Client: The target is a bacterial SCP2 domain-containing protein: MRGRPSGAGALRRRPDGKNKKEAGMPTVKETFEAMAGRFRADKAAGTNATIQYDVSGDGGGTWHAVIKDGACTVSAGAATNPNLTLQIAGQDWLDMLSGKQSGQMLFMSGKLKIKGDMGLAMKLGSLFQM

The starting nanobody is: QVKLEESGGGLVQAGRSLRLSCAASEHLSSLLMMGWFRQAPGKERESVAVIIISVGITSYADSVKGRFTISRDNAKKTLYLQMNSLKPEDTAVYYCAAARDLWKPSDSWGQGTQVTVSS

The two are predicted to dock like this:
């Protein structure tokens, strides 16, 4: 079954939509493409740091954000010496961003790993206000 | 947002100790992390000590390692910073902070408490 033009919300017997996103759910890549636009320069005074995101599973990859002089750039690929690295599976990343899962619970279950600058980690929600 | 209220600041002689407290408006178990930050005049706010609430793992700035200890009392909804062997360079406003989650605007800050260390 292709999309849902008639508004039915029930289980579909066909089609798997590769790269098809559900209404309101971005892909992992799309969340990183949007990340720089959500950066709060007014919350970043004095912050110069590089954050790496290792996202496992289908649709995953590695991205990094560079914060310098009140600006943020986000790029695909690993950073040379990041101040902070977050490691998480793609679905867990999307669940955390959408509020379906808390970062606290993901950390306690070992699904979210936080390496490096813990003070920077505490500020992530304010630096990248969603 | 969790409300945070610091106490315990003041004027203290170098080499002495001071203990800061931070009262939270909710159980600490609802929070991912809590920490102490400080801002000296003319400087940027810097991380001093952080604790991951569920497991008690701590992290410290190099300048305070071995002298400062972060801890919490879940029953009292209170975070502490024990500051030993204080130095004049520890003079700053100290802020308590808490984060419920990593990717949502969830970090909360107290109003700060002044610590002044005299020679």
């Amino acid at each position: 079954m292709r999309g849902r033009p008639s508004g039915a919300g029930a289980l579909r017997r066909r089609p798997d939509g590769k790269n098809k996103k559900e209404a309101g759910m971005p892909t992992v890549k799309e969340t990183f493409e949007a990340m720089a636009g959500r950066f709060r320069a007014d919350k970043a005074a004095g912050t110069n740091a590089t954050i790496q995101y290792d996202v496992s599973g289908d649709g995953g990859g590695t991205w990094h954000a560079v914060i310098k002089d009140g600006a943020c750039t986000v790029s695909a690929g690993a950073a040379t010496n990041p101040n902070l690295t977050l490691q998480i599976a793609g679905q867990d990343w999307l669940d955390m961003l959408s509020g379906k899962q808390s970062g606290q619970m993901l950390f306690m279950s070992g699904k979210l790993k936080i390496k490096g600058d813990m003070g920077l980690a505490m500020k992530l929600g304010s630096l990248f206000q969603m | 947002q969790v409300k945070l209220e610091e106490s315990g600041g003041g004027l203290v002689q170098a080499g002495r100790s001071l203990r800061l407290s931070c009262a939270a408006s909710e159980h600490l178990s609802s929070l991912l992390m809590m920490g102490w930050f400080r801002q000296a005049p003319g400087k940027e706010r810097e991380s001093v000590a952080v604790i991951i609430i569920s497991v008690g793992i701590t992290s410290y700035a190099d300048s305070v390692k071995g002298r400062f200890t972060i801890s919490r009392d879940n029953a009292k909804k209170t975070l502490y910073l024990q500051m030993n062997s204080l130095k004049p360079e520890d003079t700053a406003v100290y802020y308590c902070a808490a984060a419920r989650d990593l990717w949502k605007p969830s970090d909360s800050w107290g109003q700060g408490t002044q610590v002044t260390v005299s020679s």

Consultant: Every structure and outcome here is a computed prediction, with no lab measurement behind it.

Client: The first step is D101Y, numbering straight along each chain. In the binder's CDR3, D101 lies against the target's S102 and hydrogen-bonds to the backbone of G103. How is the variant predicted to fare?

Consultant: Better, so it becomes the parent sequence. Y101 makes no steady target contact, but binder L32 now meets G103, V55 meets M108, and S59 hydrogen-bonds to the G116 backbone. The gain may come from neighboring loops settling differently once the charged aspartate is gone.

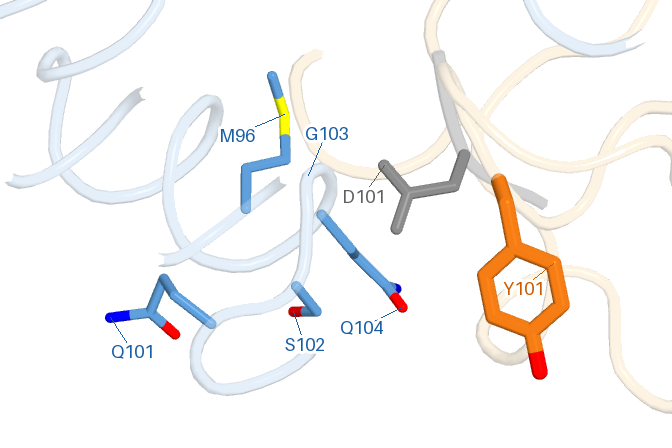
D101Y near target M96 and Q101 to Q104, with the old side chain gray, the new one orange and target residues blue. Each close-up shows one of several predicted models, with close polar atoms joined by dashes; the text counts only contacts that most of the models share.

Client: A99 in CDR3 only grazes target M122. Is predicted binding up, down or flat after A99T?

Consultant: Up, and T99 joins Y101 in the parent sequence. Threonine packs against M122, so its extra bulk probably fills space that alanine leaves beside the methionine.

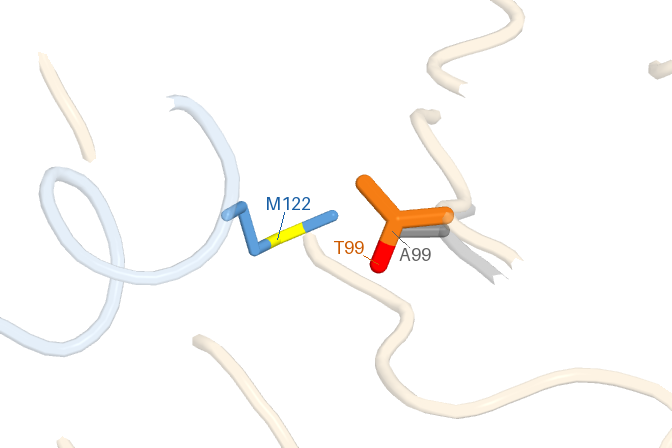
A99T beside target M122.

Client: S30 in CDR1 just brushes target Q104. Does S30L compromise predicted binding?

Consultant: No, it roughly matches the parent sequence, which stays as it is. Leucine also only brushes Q104, so the added hydrophobic surface seems to find little to bury against.

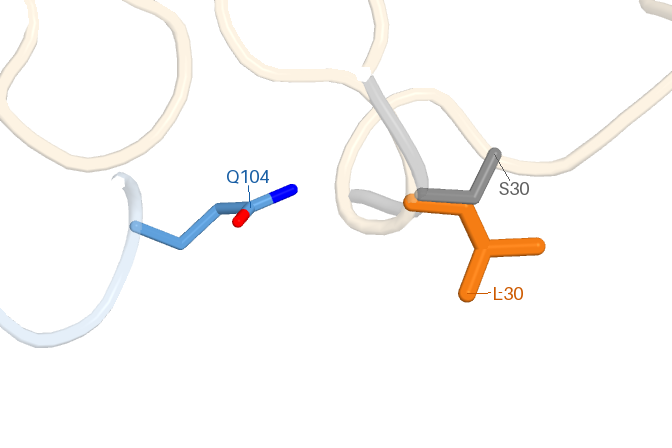
S30L beside target Q104.

Client: Next door, L31 hydrogen-bonds through its backbone to target Q104. How does L31F fare in the predictions?

Consultant: Worse. The hydrogen bond disappears and F31 makes only glancing contact with Q104. The bulky ring may nudge the CDR1 backbone out of position.

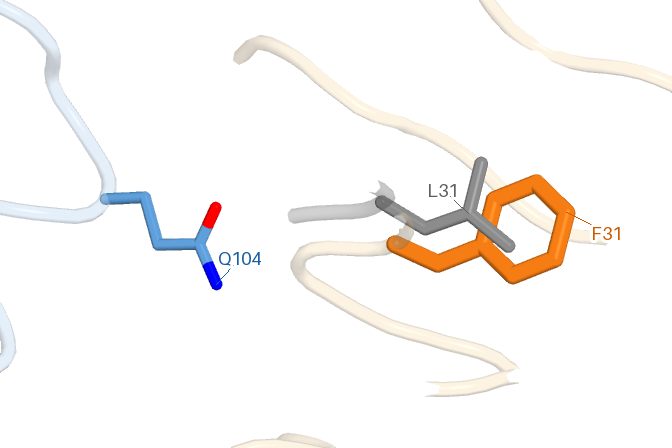
L31F beside target Q104.

Client: L32, also in CDR1, rests on target G103, Q104 and F107. Which way does modelled binding go with L32E?

Consultant: Down. E32 keeps only Q104, and the pose shifts. Binder F37, E44 and S54 pick up target K123, N48 and Q104 respectively, while M33 loses M118 and A121, and V50 loses M122. A carboxylate is probably a poor partner for the F107 ring, and the new contacts evidently do not repay the lost hydrophobic packing.

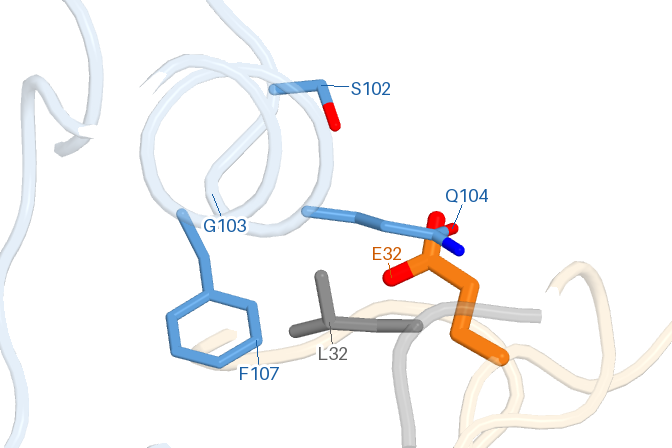
L32E with target S102, G103, Q104 and F107.

Client: P105 in CDR3 sits against target Q129. Is P105S expected to compromise binding?

Consultant: No, it comes out about level, and proline stays. S105 gives up Q129 for a backbone-to-backbone hydrogen bond with target G125. Unlike proline, serine has a backbone NH to offer, and the trade appears even.

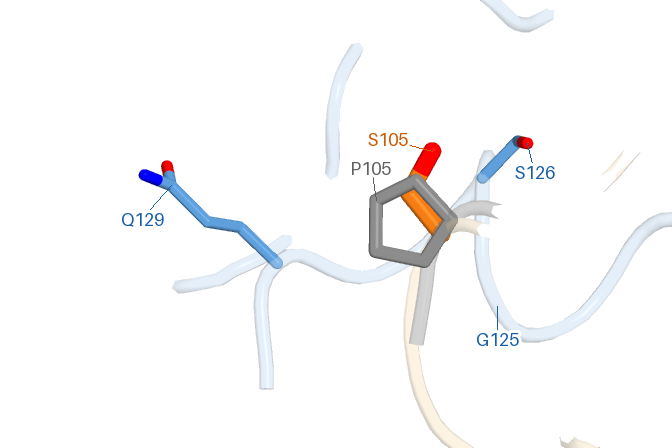
P105S with target G125, S126 and Q129.

Client: S59 in CDR2 packs against target M118. How does S59A compare with the parent sequence?

Consultant: It is predicted to fare far worse. A59 still touches M118, so packing does not explain the drop. The missing hydroxyl might, although the serine's hydrogen bond to target G116, seen after D101Y, is not a consistent feature of the models.

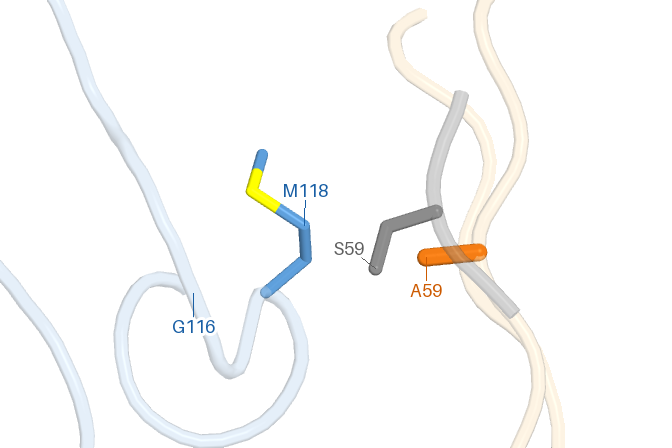
S59A with target G116 and M118.

Client: The backbone of S29 in CDR1 hydrogen-bonds to target Q104. Up, down or flat for S29A?

Consultant: Predicted binding is flat, so the parent sequence stands. A29 makes the same bond, which needs no help from a side-chain hydroxyl.

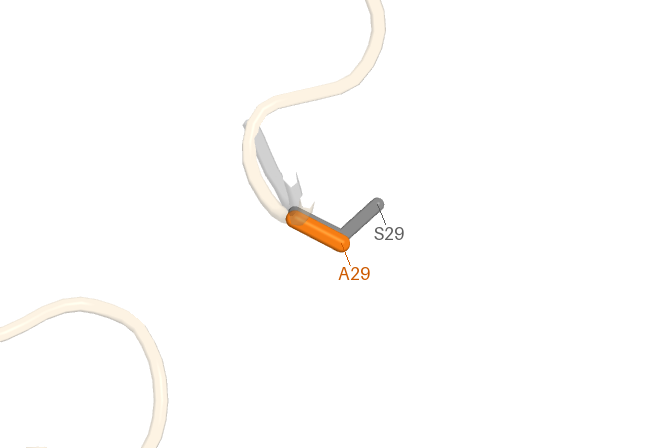
Close-up of S29A, with no target residue near enough to draw.

Client: Back at S59, the serine against target M118, does S59K compromise modelled binding?

Consultant: Yes, though less severely than alanine. K59 also keeps the M118 contact, so again the contacts give no clear cause. Since both a smaller and a longer residue lose ground, the site may prefer a short polar side chain.

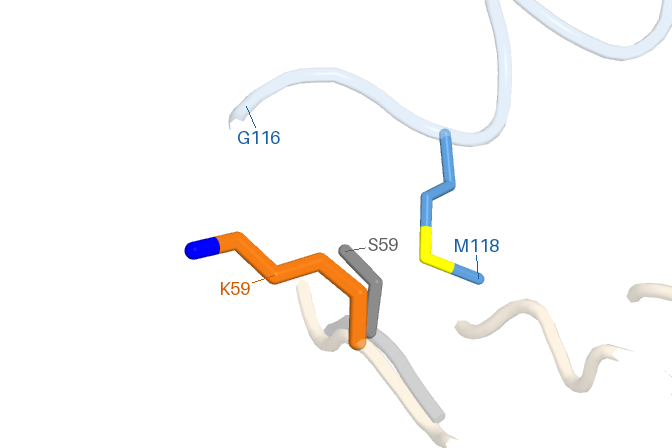
S59K with target G116 and M118.

Client: S54 in CDR2 lies against target M108. What is the predicted result of S54D?

Consultant: It fares far worse, even though D54 keeps M108 and adds a hydrogen bond to target Q104. Holding a charge beside the hydrophobic F107 and M108 may cost more than that bond returns.

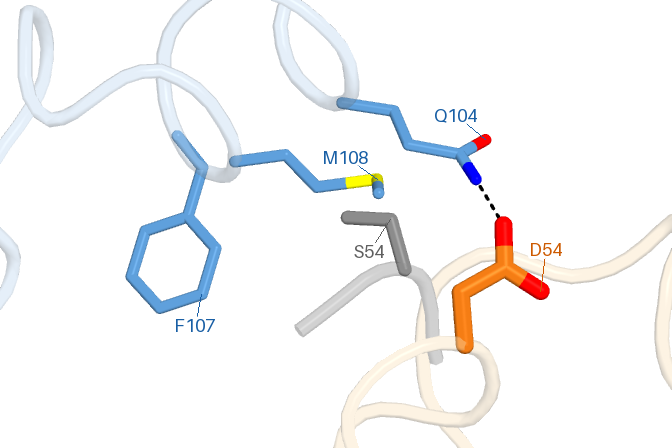
S54D with target Q104, F107 and M108.

Client: Returning to S29 and its backbone bond to target Q104, does expected binding rise, fall or hold with S29Q?

Consultant: It holds, and the mutation is not kept. The bond persists with serine, alanine or glutamine, suggesting that the main chain does the work here.

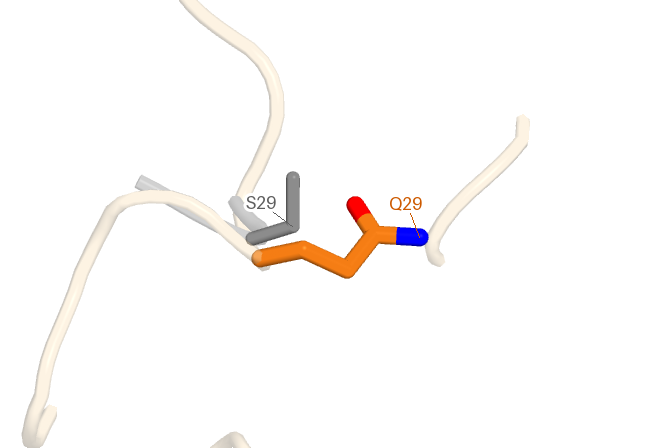
Close-up of S29Q, with no target residue within drawing range.

Client: What about P105L, again replacing the proline against target Q129? Does it weaken predicted binding?

Consultant: No, it about matches the parent sequence, which is retained. L105 forms the backbone bond with target G125 and packs against S126, but the Q129 contact goes, as does binder D107's hydrogen bond to S126. As with serine, gains and losses seem to cancel.

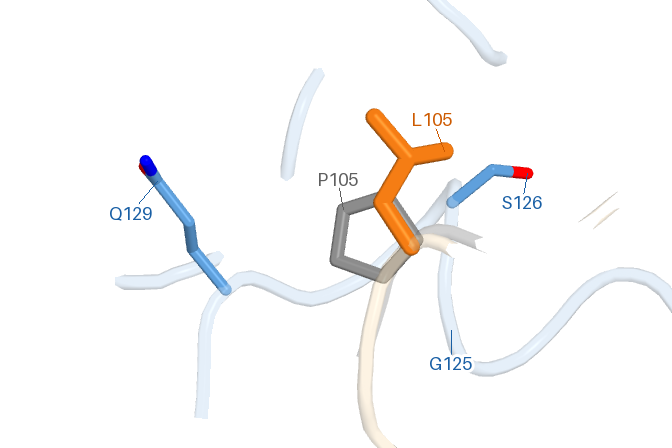
P105L with target G125, S126 and Q129.

Client: I51 in CDR2 has only a faint contact with target M118. How does I51L fare?

Consultant: Worse, by prediction. L51 has no stable contact with the target, but so small a loss hardly explains the result. The beta-branched isoleucine may help brace the strand carrying binder V50 and I52.

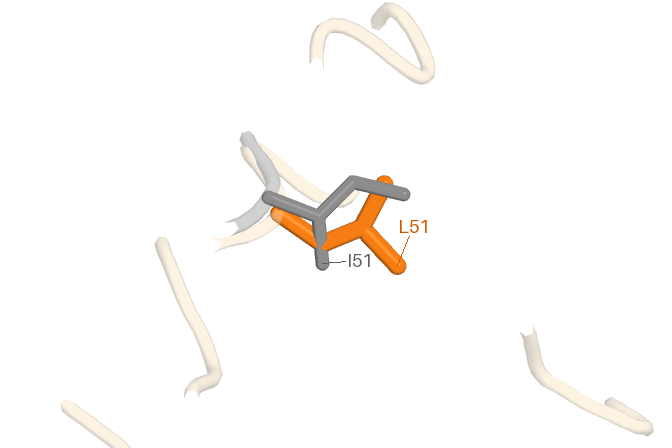
Close-up of I51L, with no target residue close enough to show.

Client: A97, at the base of CDR3, scarcely reaches target M122. Up, down or flat after A97L?

Consultant: Flat in the predictions, so alanine stays. L97 packs against M122, but binder M33 loses target A121. Extra bulk here seems to redistribute packing without improving it.

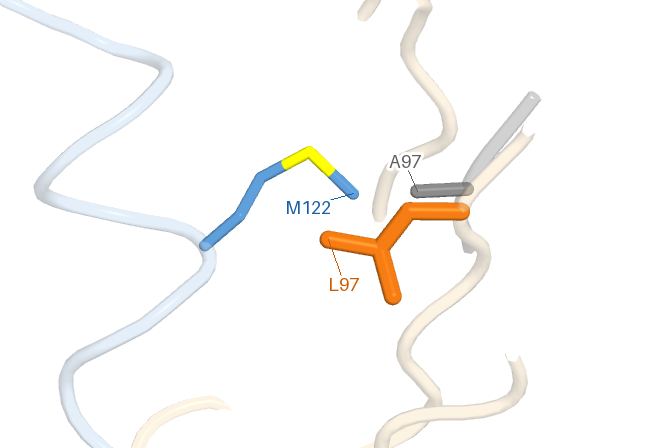
A97L beside target M122.

Client: L102 in CDR3 nestles against target M96 and L124, and its backbone hydrogen-bonds to that of G125. Does L102G compromise predicted binding?

Consultant: Yes, severely. The variant has no reliable modelled pose, so its contacts cannot be read. Glycine removes the hydrophobic side chain and adds flexibility, which probably costs the loop an anchor.

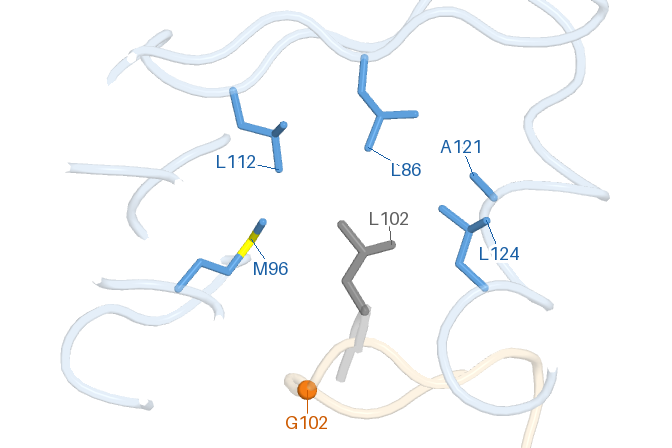
L102G laid onto the parent sequence's pose, with target L86, M96, L112, A121 and L124.

Client: I52 in CDR2 contacts target F107, I114 and M118. How is I52M expected to fare?

Consultant: Far worse. M52 keeps F107 and M118 but loses I114. Binder L32 also comes off G103 and F107, and M33 comes off M118. Methionine is hydrophobic too, so shape is the likely issue: its long, flexible chain seems unable to support this cluster as branched isoleucine does.

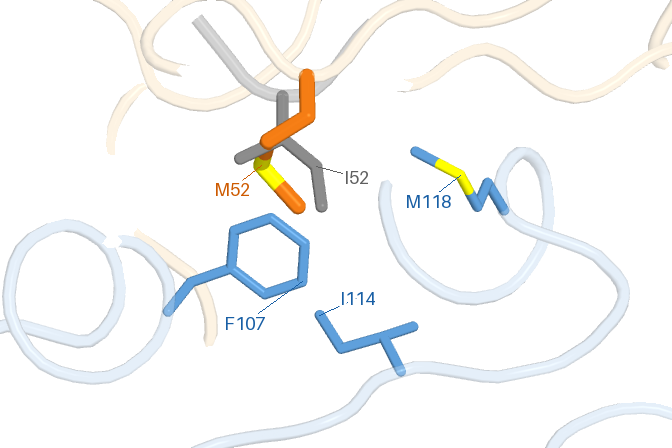
I52M with target F107, I114 and M118.

Client: Which design comes out best overall?

Consultant: The one carrying A99T/D101Y, which is predicted to bind far better than the start and has a confidently modelled interface.

Its sequence is: QVKLEESGGGLVQAGRSLRLSCAASEHLSSLLMMGWFRQAPGKERESVAVIIISVGITSYADSVKGRFTISRDNAKKTLYLQMNSLKPEDTAVYYCAATRYLWKPSDSWGQGTQVTVSS

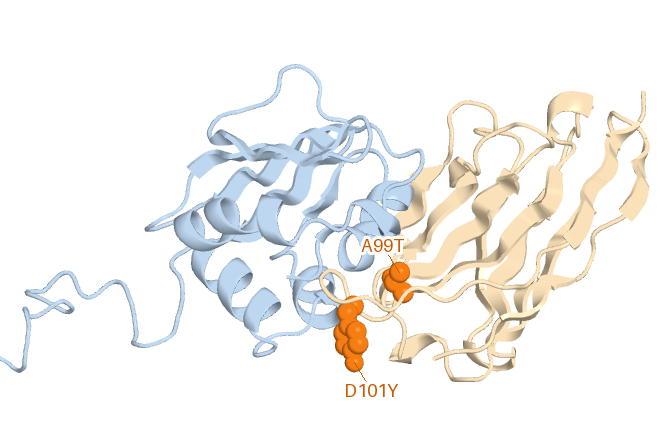
The final complex, with the target pale blue, the binder pale orange and the side chains that differ from the start as orange spheres.

Client: So what does this target want from a binder?

Consultant: The predictions favor well-fitted hydrophobic side chains over its largely helical, methionine-rich surface. In CDR3, they favor leucine at 102 against target M96 and L124, threonine at 99 against M122, and tyrosine over aspartate at 101. Binder W103 reaches deep among target Y53, W93, M96, L97, L124, F128 and M130 and looks like an anchor, though no step tests it.

Around target F107, I114 and M118, they favor binder L32 and the branched I52, with I51 alongside and small, uncharged serines at 54 and 59. Binder M33, F37 and V50, also untested, cover target M122. The backbones of binder residues 29 and 31 hold target Q104, with leucine preferred to phenylalanine at 31.

Positions 29, 30, 97 and 105 tolerate the mutations tried without predicted gain. The predictions disfavor acidic residues at 32 and 54, alanine or lysine at 59, glycine at 102, and even conservative swaps at 51 and 52.